# Shaping a minibinder against the loops of a RidA family protein

Protein loops pose a mixed chemical problem: nonpolar side chains lie beside charges and exposed backbone, and any polar group that a binder strips of water needs a new partner. The site here, on a RidA family protein from Chloroflexota, consisted mostly of loops carrying prolines, aliphatic residues and acids.

Target sequence: MAGHTQVVKRNVSLEKELHVDVILSPAAPVPTSAYSQALRIGDLVVTSGYLGTHPDGSGVVPGGLEAEARQALTNIKHVLEAAGCSMADVIRINVSLTDVNRFANMDRICREFFRAPFPTRNTIGVKELWGGAQVGFDVWAIKRQSSTAEQ

Starting binder, 93 residues: SGKTFKEFAKILADIALEALKEGLLTKKEYKYVMAALKYVKNNKDYDERQKKSALRQIARYVIKKARKNSGGVDKKVTDRIIAKLRKLIKEAQ

In silico complex, binder last:
């Protein structure tokens, strides 16, 4: 019996495969396990989950949920900048909260980082986040030609 | 012609130290740069292309901070350090 699990080949005759660029910003926590801060493939950037931790990895910032949200989004902002993107390039944000009743507090902080048209968003409640954090985010971004900080 | 990551990393480390001494990096920013370089150097899962890409990203971070911190620093010093970093980024393609 012959198998039919033939993988459809992508055309690679154009000399190059699509490269995965590993993103690293000194201004965000360096990875401590088997993950990257973000990956860039062409114009697509996908980040790891970020908590409101100090960039030196010394733990969750004080000041409660809104302070954590602001720091987590700042960590993401730095990672996106290293990838040649900005928060304006974000098309999707995933939000994890240990208490979903606090979504309004989290949303207020998101409005500091995003402008209309807003990214798509998923907000869920989770049992716990690492280090006793109250909120976490991850994002997908599409690099646009108008980003001018790259040099 | 083709320098390795290890060679470029040494050049970047020397430039970052110079930037710290000239006031173009804060002590905290310098620590971040050196921690990022150490992470890349010790990462057994990165190939050479990925290491050079990370190095260029670290160099761009240093340029950004040097510009931010350049108030009160001689413009010729700032320009020289930024030029060294841009040359490094170009060569580490």

The binder faced the site mainly with helices 2 and 3. Each mutant was made from, and compared with, the best design so far, called the working design. All structures were computer models, and all effects on binding were predicted from them rather than measured.

## 1. Y32F

Y32F, in binder helix 2, was predicted to be deleterious. The tyrosine had rested against target P26, P55 and D56, whereas the mutant could not be placed reliably. Only the hydroxyl was removed, suggesting that it helped a ring fit this partly polar patch.

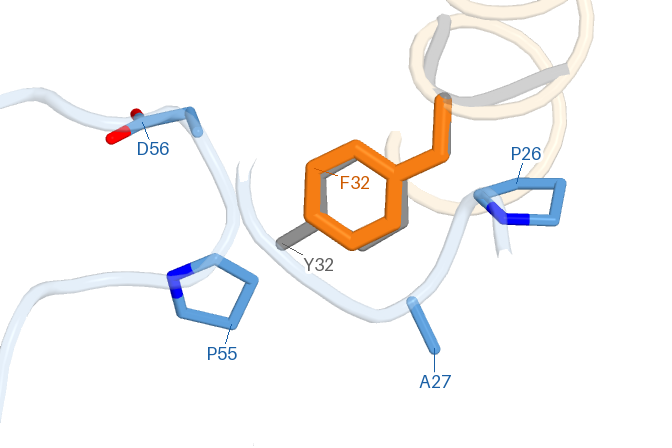
Y32F near target P26, P55 and D56, with the old side chain gray, the new one orange and target residues blue. In every panel, a dashed line is a polar contact in that particular model; the description keeps to bonds found in a majority of the models.

## 2. A54L

A54L, in helix 3, was expected to enhance affinity. Alanine had touched only target L24, while leucine also reached V22. The added nonpolar contact apparently outweighed the loss of binder R49's interactions with target H19 and the V20 backbone. This mutant became the working design.

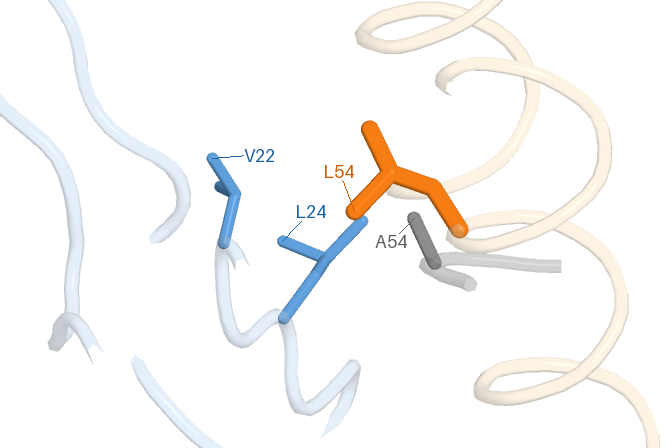
A54L beside target V22 and L24.

## 3. K64I

K64I, in helix 3, brought a large predicted loss. Lysine had formed a salt bridge with target E81, and with isoleucine no dependable binding arrangement emerged. A hydrocarbon side chain cannot pair with a carboxylate, which probably accounted for the cost.

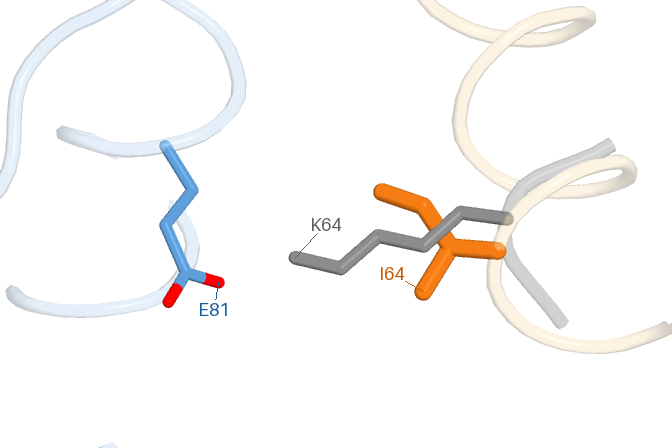
K64I beside target E81.

## 4. A35F

A35F, in helix 2, was predicted to be neutral. Alanine had only grazed target V30. Phenylalanine lay against V30 and D56, and binder Q57 gained contact with target I23. The contacts did not explain why this brought no benefit, and alanine stayed.

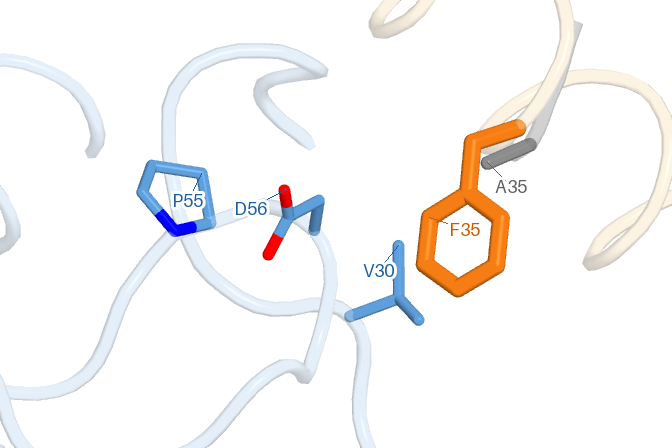
A35F near target V30, P55 and D56.

## 5. Q57A

The Q57A mutant was expected to be a much weaker binder. From helix 3, glutamine had hydrogen-bonded to the backbone of target V22 and L24. Alanine's methyl group cannot make such bonds, a likely reason that the mutant's position on the target became uncertain.

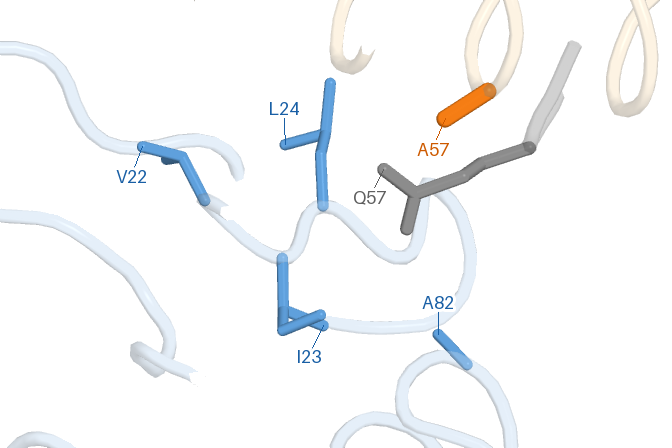
Q57A near target V22, I23 and L24.

## 6. Q57E

Q57E was predicted to be strongly deleterious, and the complex could not be modelled with confidence. Glutamate has nearly the shape of glutamine, but it is charged and cannot donate a hydrogen bond. The target backbone at V22 and L24 therefore seemed to need the neutral amide, which both donates and accepts.

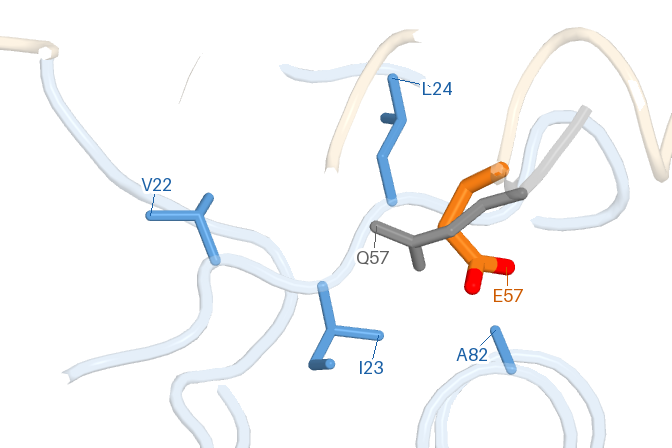
Q57E near target V22, I23 and L24.

## 7. Y61E

Y61E, in helix 3, was expected to reduce affinity sharply. Tyrosine had covered target P26 and A27, while the mutant found no convincing placement. Aromatic rings pack well against proline, and glutamate probably sacrificed that fit while bringing charge to a nonpolar surface.

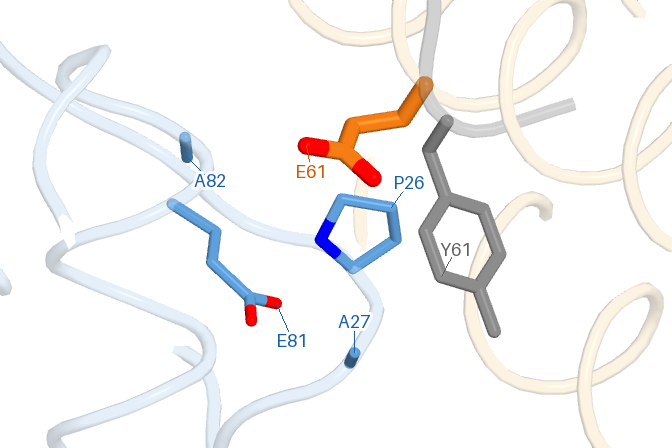
Y61E near target P26, A27 and E81.

## 8. L54Y

A large predicted loss followed from L54Y. Leucine had fitted against target V22 and L24, but tyrosine left the binding geometry unresolved. Since leucine had also outperformed alanine, this spot appeared to reward moderate aliphatic bulk while lacking room for a long, rigid ring.

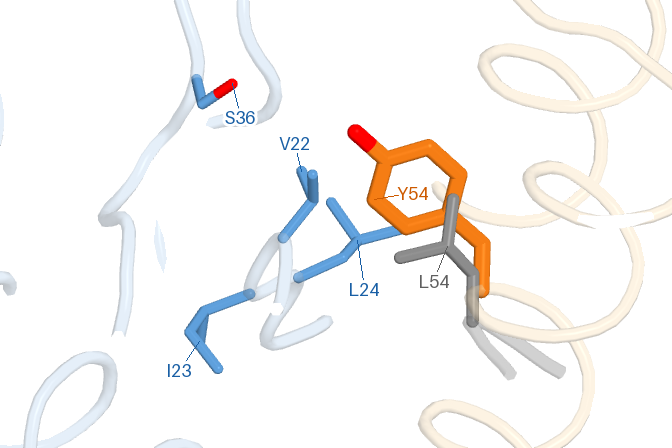
L54Y near target V22, L24 and S36.

## 9. I58D

I58D, in helix 3, was predicted to be highly deleterious. Isoleucine had sat against target L24 and P26, and no reliable complex was obtained with aspartate. Burying a carboxylate there would presumably cost it its water without supplying a polar partner.

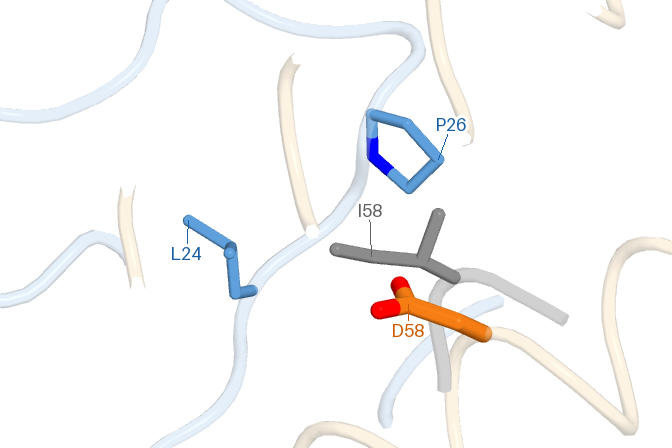
I58D beside target L24 and P26.

## 10. Y32L

The Y32L mutant was expected to be a much stronger binder. Leucine met the same target residues as tyrosine, P26, P55 and D56, so the contacts alone did not explain the gain. A compact, branched side chain may have nested better against the prolines. Y32L joined A54L in the working design.

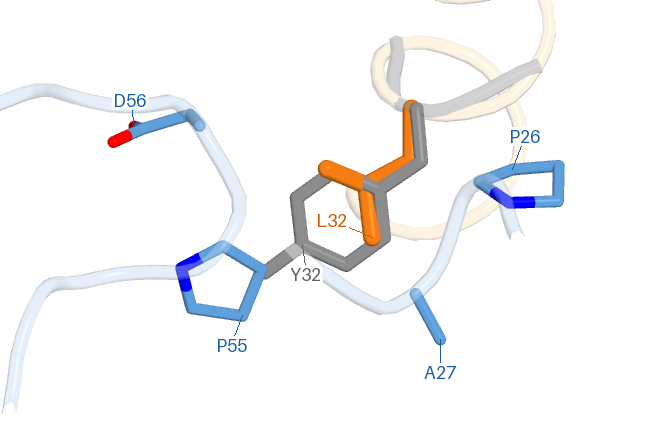
Y32L near target P26, P55 and D56.

## 11. A35I

A35I was predicted to be beneficial. In this working design alanine had no persistent target contact, whereas isoleucine reached target V30 and D56, and binder K31 gained a salt bridge to D56. Isoleucine plausibly filled a gap beside the valine, and it was carried forward.

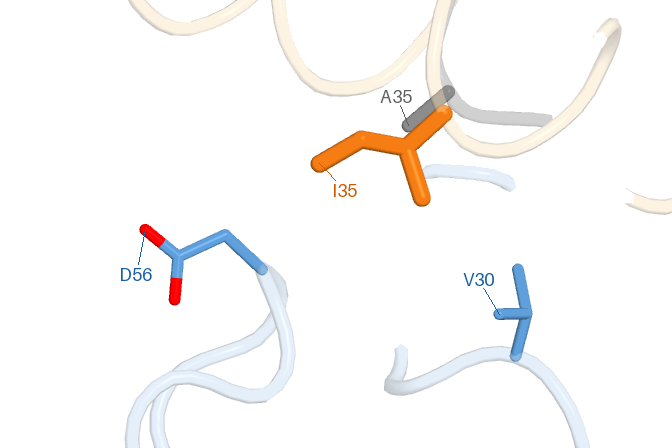
A35I beside target V30 and D56.

## 12. L32F

L32F produced a large predicted loss. Phenylalanine kept leucine's contacts with target P26, P55 and D56 and even added H54. Touching more of the target evidently did not mean fitting it better. Both aromatic residues had now fared much worse than leucine, pointing to a preference of shape.

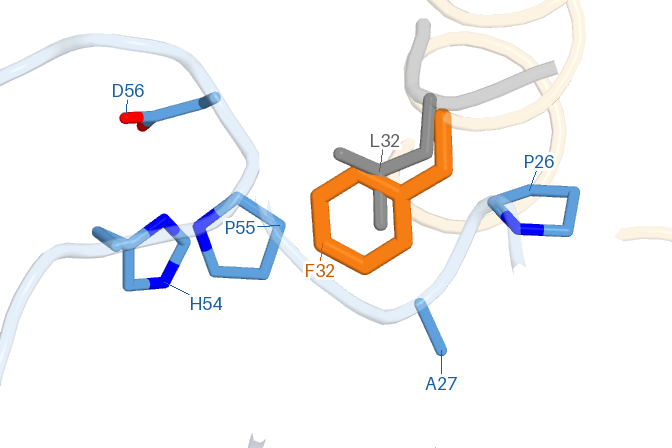
L32F near target P26, H54, P55 and D56.

## 13. L32E

L32E was expected to reduce affinity. Glutamate stayed against target P26 but gave up leucine's contacts with P55 and D56. Repulsion from the acidic D56, together with a smaller nonpolar surface, offered a reasonable explanation.

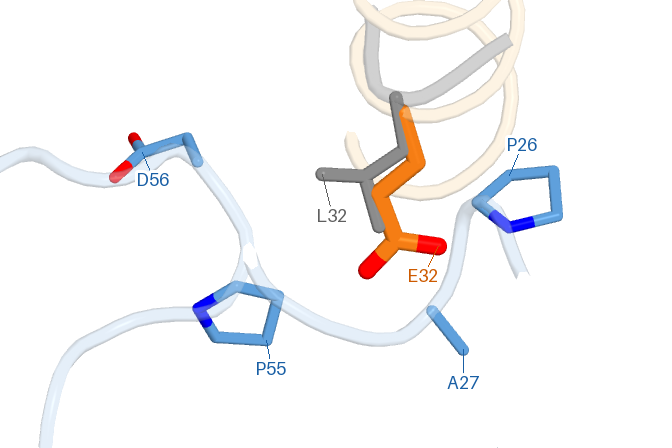
L32E near target P26, P55 and D56.

## 14. K31E

K31E, in helix 2, left predicted affinity essentially unchanged. Lysine's salt bridge with target D56 disappeared, and glutamate made no lasting contact. The bridge thus seemed to contribute little, as is common for ion pairs exposed to water. The working design kept K31.

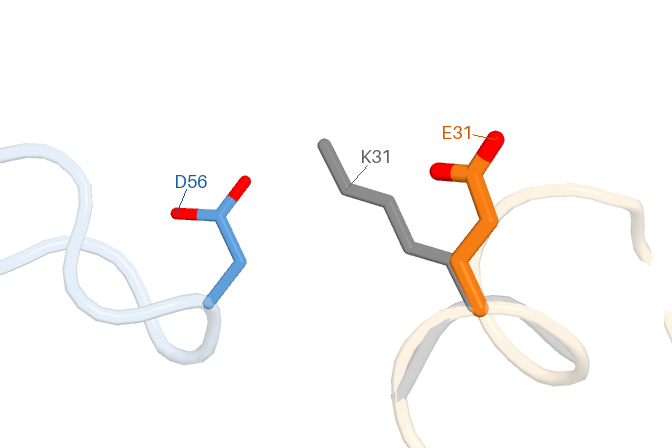
K31E near target D56.

## 15. Q57N

The Q57N mutant was expected to be a weaker binder. Asparagine retained the hydrogen bond to the backbone of target V22 but not that of L24, and binder Q50 lost contact with V22. The amide apparently preserved part of glutamine's role, but being a methylene shorter, it could not span the same stretch.

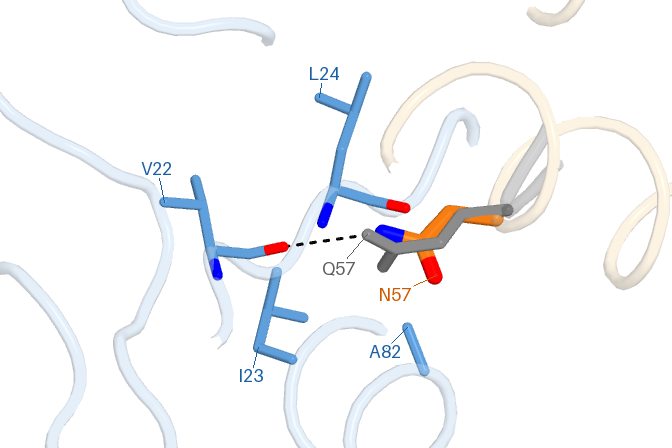
Q57N near target V22, I23 and L24.

## 16. I35Y

I35Y gave a predicted loss. Tyrosine touched target V30 and D56 as isoleucine had, while binder K31 lost its bridge to D56. Given the neutral result of K31E, that bridge was an unlikely cause. More plausibly a ring fitted less well, consistent with phenylalanine's earlier failure to improve on alanine.

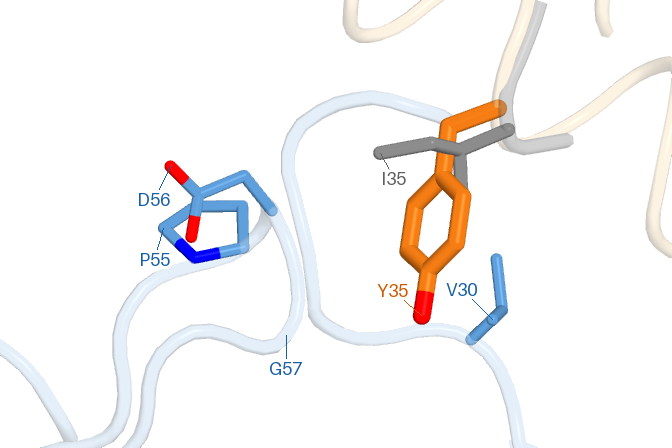
I35Y near target V30, P55 and D56.

## 17. Y39I

Y39I, in helix 2, was expected to reduce affinity greatly. Tyrosine had spanned target L24, V30 and P31, whereas isoleucine met V30 and T32. Binder I35 also lost contact with target V30, and binder Q50 with target V22. The broad ring may have helped seat the rest of the interface.

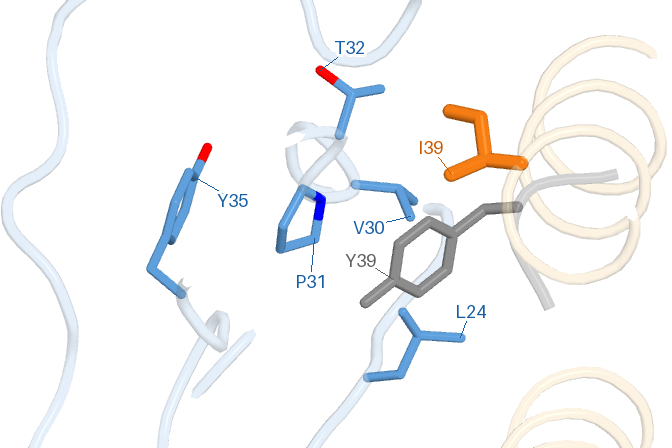
Y39I near target L24, V30, P31 and T32.

## The final design and what the target wants

The best design combined A54L, Y32L and A35I. Its interface was modelled with confidence, and it was expected to be a much stronger binder than the starting design.

Final sequence: SGKTFKEFAKILADIALEALKEGLLTKKEYKLVMIALKYVKNNKDYDERQKKSLLRQIARYVIKKARKNSGGVDKKVTDRIIAKLRKLIKEAQ

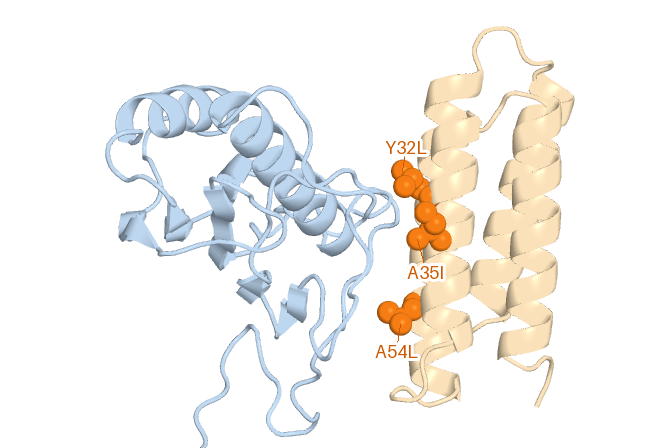
The final complex, with the target pale blue, the binder pale orange and the side chains from Y32L, A35I and A54L as orange spheres.

The predictions favored medium-sized aliphatic side chains against the target's loops: binder L32 on target P26 and P55, I35 on target V30, L54 on target V22 and L24, and I58 on target L24 and P26. They also favored keeping binder Y39 and Y61 over target P31 and P26, respectively, although each tyrosine was compared with only one alternative.

Among polar contacts, they favored a full-length neutral amide at binder position 57, for the backbone of target V22 and L24, and a lysine at 64 opposite target E81. The charge at binder position 31 mattered little. The choices to avoid, on these predictions, were aromatic rings at binder positions 32, 35 and 54, acids at 32, 57, 58 and 61, a shorter side chain at 57, and isoleucine at 39 or 64.